Interviewer: A phenylalanine juts from a helix of our target, the DUF4180 domain-containing protein of Clostridium kluyveri, toward an 88-residue helical minibinder.

The target is: MIYISGIKNIKFNDSFNLLWNLQGDLNLEKFILCKITICKIGGSSLMFYCENELDKALKEQIFNIKIYFSDNYNLVVSGVLSKLFKSGVNNYYELVYVNTPDTIKDKIFSKMFKKQMEMKSGIGW

The starting binder is: SDAERLGRFVMRQLREKYEETLREVRREGRFTERMAREFLDTFLVLANMAGMVSGEDRERIYERLADAFEEMMEELNRVGEELEEARQ

This is the structural model for those sequences.
């Protein structure tokens, strides 16, 4: 018999975001505005950075982000931007998802699960 | 809702790993520490994903996962013991 105790005593962060460095394209309508680096992905938003100042473009517009995953799978999310902070030459933004199809959300969950399982193998959980 | 969708996703993944583990137990005739470790690892990743939502929804998803994991571990242990006894 194998016992595992303390399961309900495990604590975790109030919010979870998977740390990644994924490449992406930030688009407005049909235009590619810039290339971005996606550094955090969460259930309702993601964080990215780029060198571009986007302050004048942020208000009341829906942006698309094309996410390039390492297995040659691409995903497009849509949302509104807000600026978070600047660090060095990089400007950090949050995209909060709007009108994201259920199939896209499921794929994000699947990619996040797969990545965490890969990291656990490397981290020694 | 996003919380309901996340909850269904993580519960599905846990159930799939449980069924895989149960098939291994039946094939090998015992429930091993390696099998238990791999099942626990899957649970821990899924429980950590509950952090993608906040507040009451996160706590509810985690509790549901933990309850299911405990029940599944009890069944894996029971089946493993039953199979070992049948071999004697």
């Amino acid at each position: 018999m194998i016992y595992i105790s303390g399961i309900k005593n495990i604590k975790f962060n109030d919010s979870f975001n998977l740390l990644w460095n994924l490449q992406g394209d930030l688009n407005l309508e049909k235009f590619i505005l810039c290339k971005i680096t996606i550094c955090k992905i969460g259930g309702s938003s993601l964080m990215f950075y780029c060198e571009n100042e986007l302050d004048k473009a942020l208000k009341e517009q829906i942006f698309n982000i094309k996410i390039y995953f390492s297995d040659n799978y691409n995903l497009v999310v849509s949302g509104v931007l807000s600026k978070l902070f600047k660090s060095g030459v990089n400007n950090y933004y949050e995209l909060v998802y709007v009108n994201t199809p259920d199939t896209i959300k499921d794929k994000i969950f699947s990619k996040m699960f797969k990545k965490q399982m890969e990291m656990k193998s490397g981290i020694g959980w | 809702s996003d919380a309901e969708r996340l909850g269904r996703f993580v519960m599905r993944q846990l159930r799939e790993k449980y069924e895989e583990t149960l098939r291994e137990v039946r094939r090998e005739g015992r429930f091993t520490e390696r099998m238990a470790r791999e099942f626990l690892d899957t649970f821990l990743v899924l429980a950590n994903m509950a952090g993608m939502v906040s507040g009451e929804d996160r706590e509810r998803i985690y509790e549901r996962l933990a309850d299911a994991f405990e029940e599944m571990m009890e069944e894996l242990n029971r089946v493993g013991e039953e199979l070992e006894e049948a071999r004697q």

What kind of evidence do we have?

Designer: Every structure and binding outcome here is a computed prediction, with nothing measured experimentally.

Interviewer: How does p.Phe9His, in the binder's first helix, fare?

Designer: It is predicted to bind far worse. Phe9 nestles against target Phe109, Ser110 and Phe113, whereas the histidine variant cannot be placed reliably. A polar ring probably suits this aromatic patch poorly.

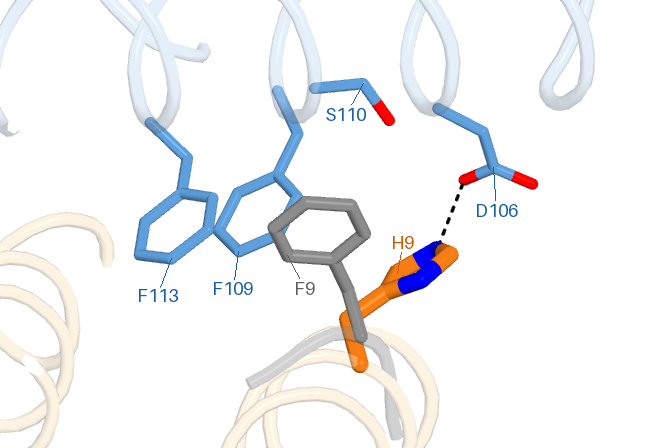
The p.Phe9His edit, old side chain gray and new orange, with target Phe109, Ser110 and Phe113 in blue. Here and below, any dashes link polar atoms that lie close in one sampled model; some don't hold up in repeat predictions, and the text doesn't count them.

Interviewer: And p.Val45Asn, in the second helix?

Designer: Predicted affinity is much lower. Valine lies against target Phe113, Gln116 and Met117; with asparagine, no dependable complex emerges. Burying an amide among largely nonpolar neighbours is probably costly.

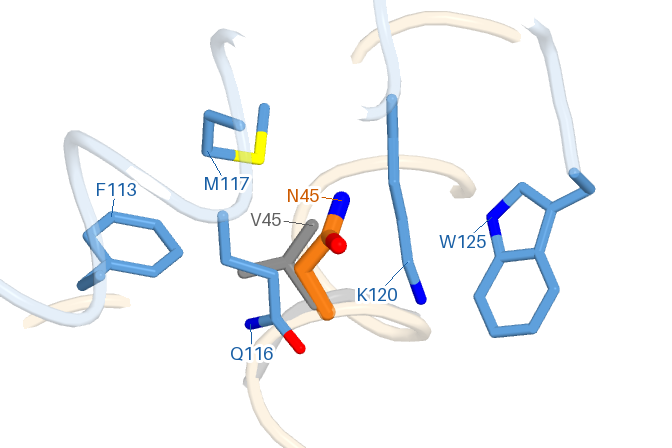
The p.Val45Asn edit with target Phe113, Gln116 and Met117.

Interviewer: What about p.Asp67Val, in the third helix?

Designer: Predicted binding is about the same. The salt bridge to target Lys8 disappears and valine finds no lasting partner, so that bridge looks dispensable. Neutral edits, like harmful ones, are left behind.

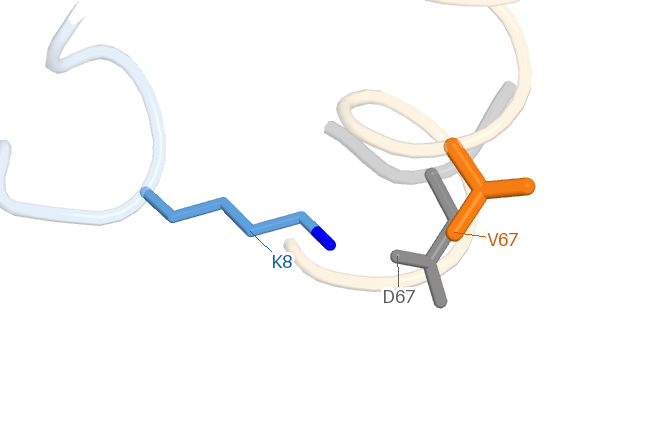
The p.Asp67Val edit beside target Lys8.

Interviewer: Back in the first helix, what does p.Phe9Ile do?

Designer: It is expected to reduce affinity sharply. Phenylalanine's fit against the target helix gives way to an uncertain binding arrangement, suggesting that hydrophobicity alone is not enough here.

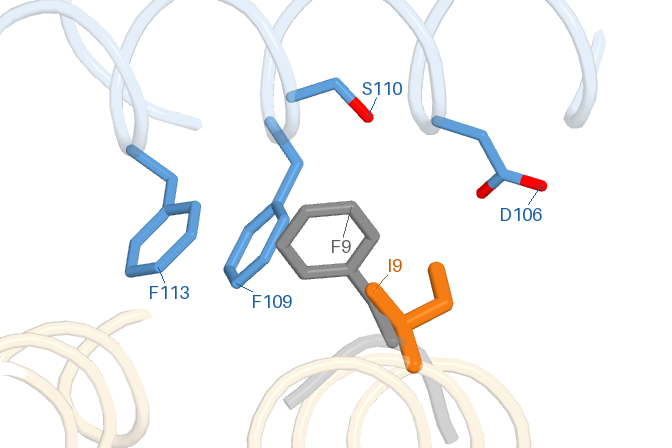
The p.Phe9Ile edit with target Phe109, Ser110 and Phe113.

Interviewer: And p.Thr32Phe, in the loop before the second helix?

Designer: The prediction hardly moves. Both side chains only graze target Ile2, so the added ring gains no real contact.

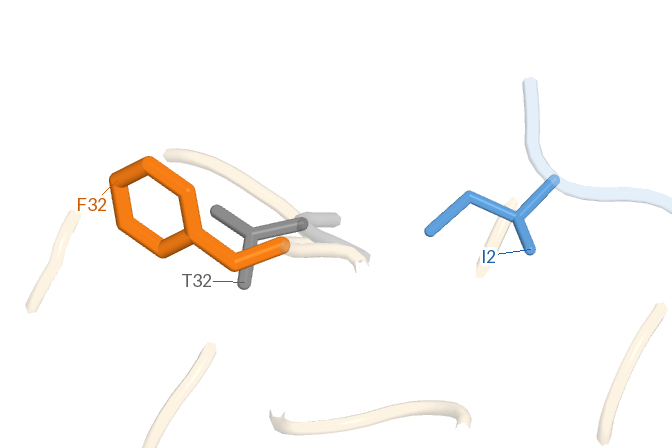
The p.Thr32Phe edit near target Ile2.

Interviewer: What happens with p.Tyr62Arg, in the third helix?

Designer: This variant is predicted to bind better and becomes the working design. Arginine keeps tyrosine's contact with target Phe12, but hydrogen-bonds to the target backbone at Asn13 instead of Ile7. Elsewhere, binder Leu44 and Met49 gain contacts with target Phe12 and Phe16 respectively, while binder Asn48 loses its hydrogen bond to target Gln116. Arginine's long stem and hydrogen-donating tip may suit a loop offering both a ring and backbone carbonyls.

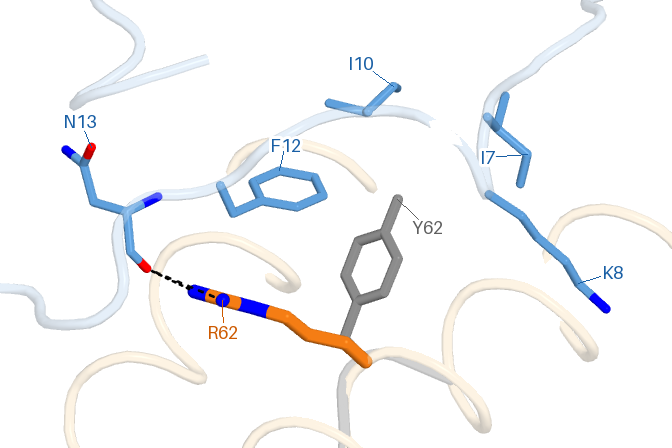
The p.Tyr62Arg edit with target Ile7, Phe12 and Asn13.

Interviewer: How does p.Leu40Met, in the second helix, compare with that?

Designer: It ties in silico. Methionine retains leucine's contact with target Ile4 and also reaches Ile7, and binder Asn48 regains its hydrogen bond. These additions bring no evident benefit, so leucine stays.

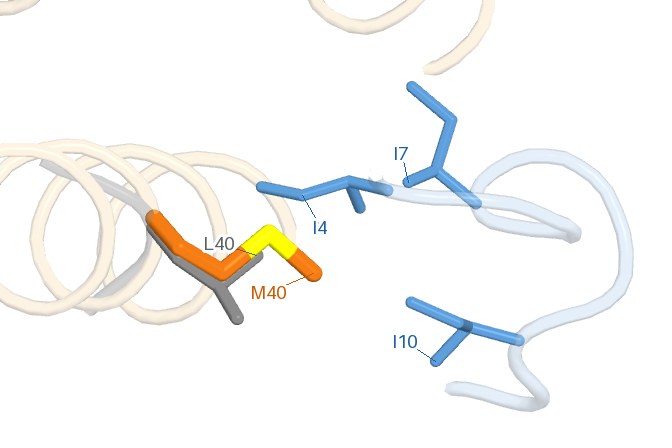
The p.Leu40Met edit with target Ile4 and Ile7.

Interviewer: What about the charge reversal p.Glu70Arg, in the third helix?

Designer: Predicted affinity is essentially unchanged. Glutamate touches target Ile7 and pairs with Lys8. Arginine puts a like charge near that lysine, and binder Asp67 loses its bridge too. Surrounding water may soften these charge effects.

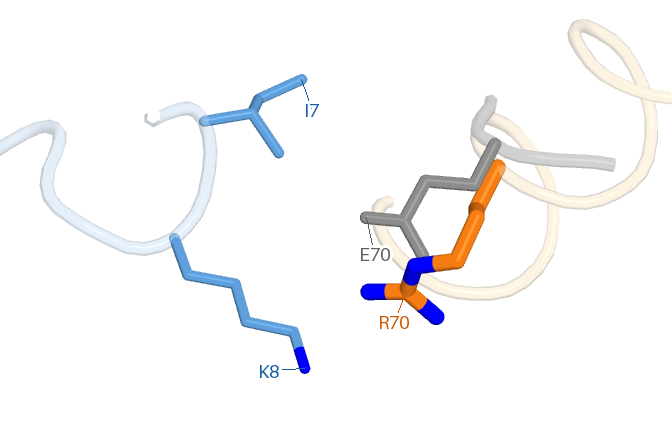
The p.Glu70Arg edit with target Ile7 and Lys8.

Interviewer: And p.Gly51Lys, late in the second helix?

Designer: Modelled binding stays level. Glycine makes a backbone hydrogen bond with target Phe16. Lysine bonds to the target backbone at Asn13 and Phe16 and touches Asp14, but binder Met49 and Met52 lose contact with Phe16. Gains and losses may cancel.

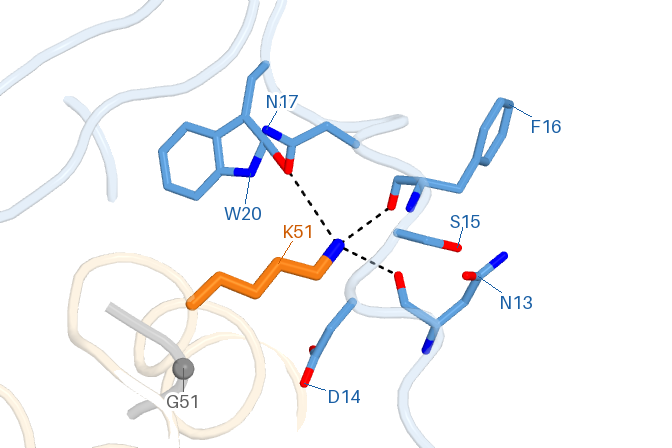
The p.Gly51Lys edit with target Asn13, Asp14 and Phe16.

Interviewer: What comes of p.Arg58Tyr, in the third helix?

Designer: It underperforms in silico. Both residues rest against target Asp14, but the hydrogen bond to the target backbone shifts from Asp14 to Phe12, and binder Arg62 loses its bond to target Asn13. The two arginines seem to hold this loop better together.

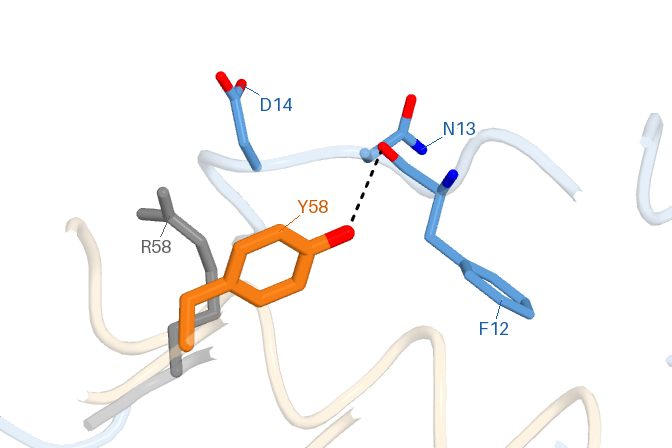
The p.Arg58Tyr edit with target Phe12, Asn13 and Asp14.

Interviewer: And p.Asp67Trp, further along that helix?

Designer: No real change in affinity is expected. Like valine, tryptophan gives up the bridge to target Lys8 without settling against anything else.

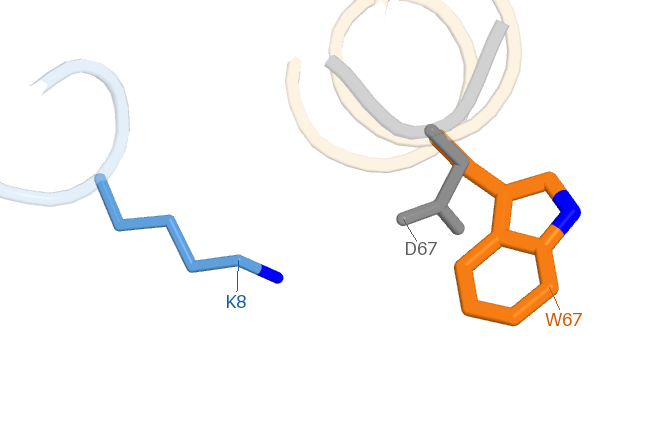
The p.Asp67Trp edit beside target Lys8.

Interviewer: How about p.Leu44Met, in the second helix?

Designer: It is predicted to bind about equally well. Leucine touches target Phe12 and Trp125; methionine keeps Phe12 and swaps Trp125 for Ile10, apparently an even hydrophobic trade.

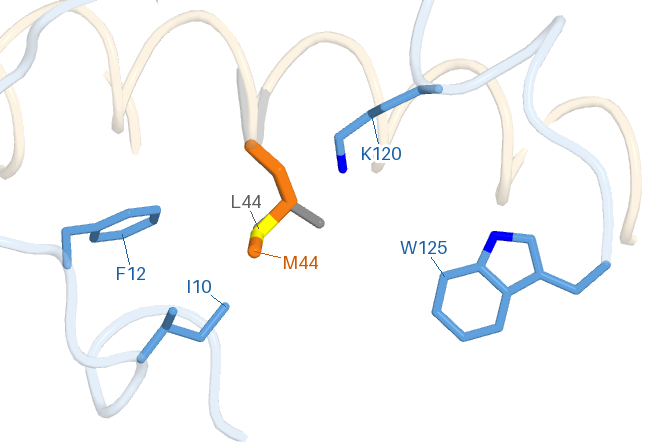
The p.Leu44Met edit with target Ile10, Phe12 and Trp125.

Interviewer: What does p.Phe9Ser do in the first helix?

Designer: Predicted affinity is lower. Serine still touches target Phe109 but loses Ser110 and Phe113, and new contacts elsewhere do not compensate. All three replacements point to a preference for a large, flat, nonpolar ring. The contacts don't explain why serine costs less, and its comparison is with a different working design.

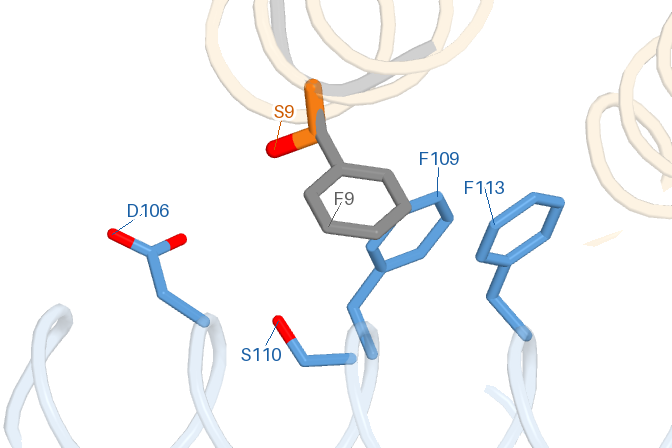
The p.Phe9Ser edit with target Phe109, Ser110 and Phe113.

Interviewer: And p.Leu44Lys, in the second helix?

Designer: It matches the working design in silico. Lysine loses target Phe12 but keeps Trp125, perhaps through its hydrocarbon stem. This position seems tolerant of long side chains.

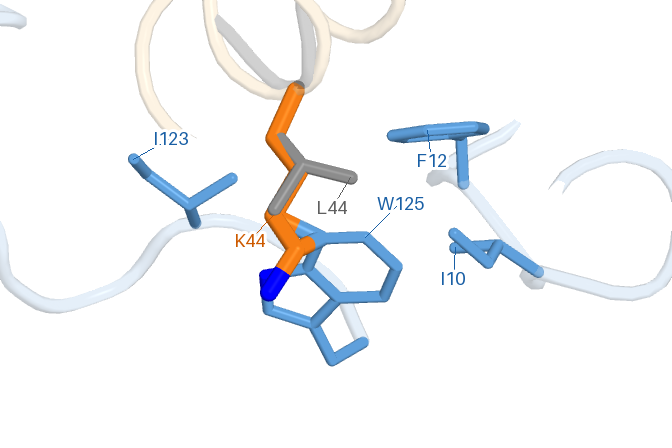
The p.Leu44Lys edit with target Phe12 and Trp125.

Interviewer: What about p.Leu6Gln, in the first helix?

Designer: That variant is predicted to bind much worse. Glutamine touches target Phe109 as leucine does, but a polar amide is probably a poor partner for the ring. Further off, binder Gly51 loses its backbone bond to target Phe16, and binder Glu59 approaches the like-charged target Asp14.

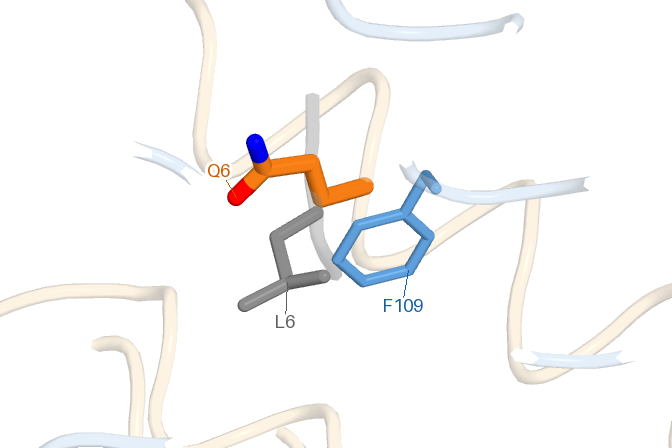
The p.Leu6Gln edit beside target Phe109.

Interviewer: And p.Ala66Lys, in the third helix?

Designer: Computed affinity holds steady. Alanine sits against target Lys8, which the new lysine only brushes. Binder Asp67 loses its salt bridge while binder Arg58 and Arg62 gain bridges to target Asp14, with no net advantage.

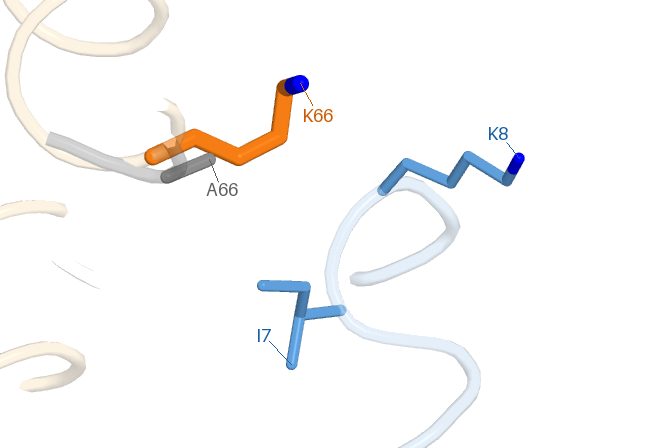
The p.Ala66Lys edit with target Ile7 and Lys8.

Interviewer: How does p.Leu46Ala, in the second helix, fare?

Designer: It is expected to enhance affinity, and joins p.Tyr62Arg in the working design. Leucine presses against target Phe113, which alanine scarcely reaches. Binder Met49 gains contact with target Met112, while binder Leu44 loses target Trp125. Less bulk may let the helices settle together, though the contacts alone don't establish that.

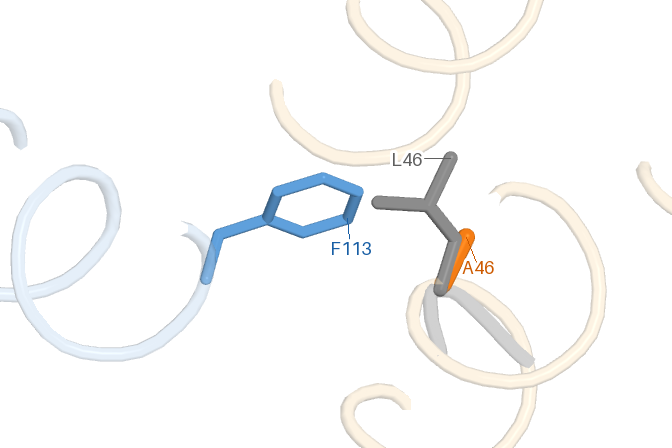
The p.Leu46Ala edit beside target Phe113.

Interviewer: And p.Phe69Gln, in the third helix?

Designer: It is predicted to bind worse. Phenylalanine covers target Ile7, whereas glutamine hardly meets it, and binder Asp41 and Val45 also lose target Lys120. Binder Leu40 now reaches Ile7, but apparently cannot replace the ring's nonpolar surface.

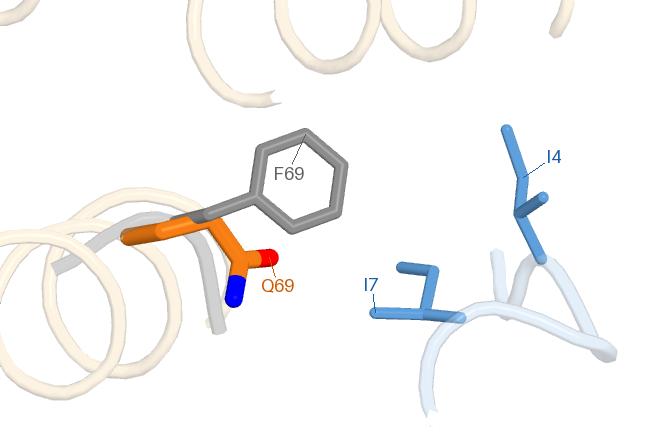
The p.Phe69Gln edit with target Ile4 and Ile7.

Interviewer: Which design comes out best overall?

Designer: The one carrying p.Leu46Ala + p.Tyr62Arg. It far outperforms the starting binder in silico, with a confidently modelled interface.

Its sequence is: SDAERLGRFVMRQLREKYEETLREVRREGRFTERMAREFLDTFLVAANMAGMVSGEDRERIRERLADAFEEMMEELNRVGEELEEARQ

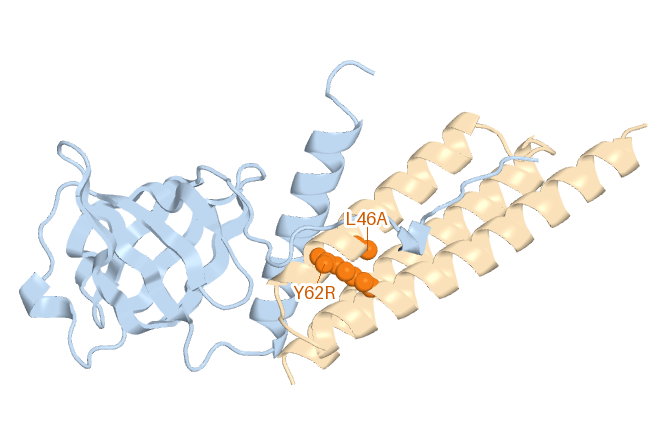
The final complex, target pale blue and binder pale orange, with the p.Leu46Ala + p.Tyr62Arg side chains as orange spheres.

Interviewer: So what does this target want from a binder?

Designer: The predictions favor well-fitted nonpolar side chains against target Phe109 and Phe113: binder Leu6, Phe9 and Val45, with a small alanine at 46. Binder Met49 and Met52 also line that patch, though no variant tests them. At the target loop from Phe12 to Phe16, they favor binder Arg58 and Arg62 bonding to the backbone, and at target Ile7, binder Phe69.

Binder positions 40 and 44 tolerate the replacements tried, and salt bridges to target Lys8 appear optional. To preserve predicted affinity, avoid polar residues at binder positions 6, 9, 45 and 69, isoleucine at 9, and tyrosine at 58.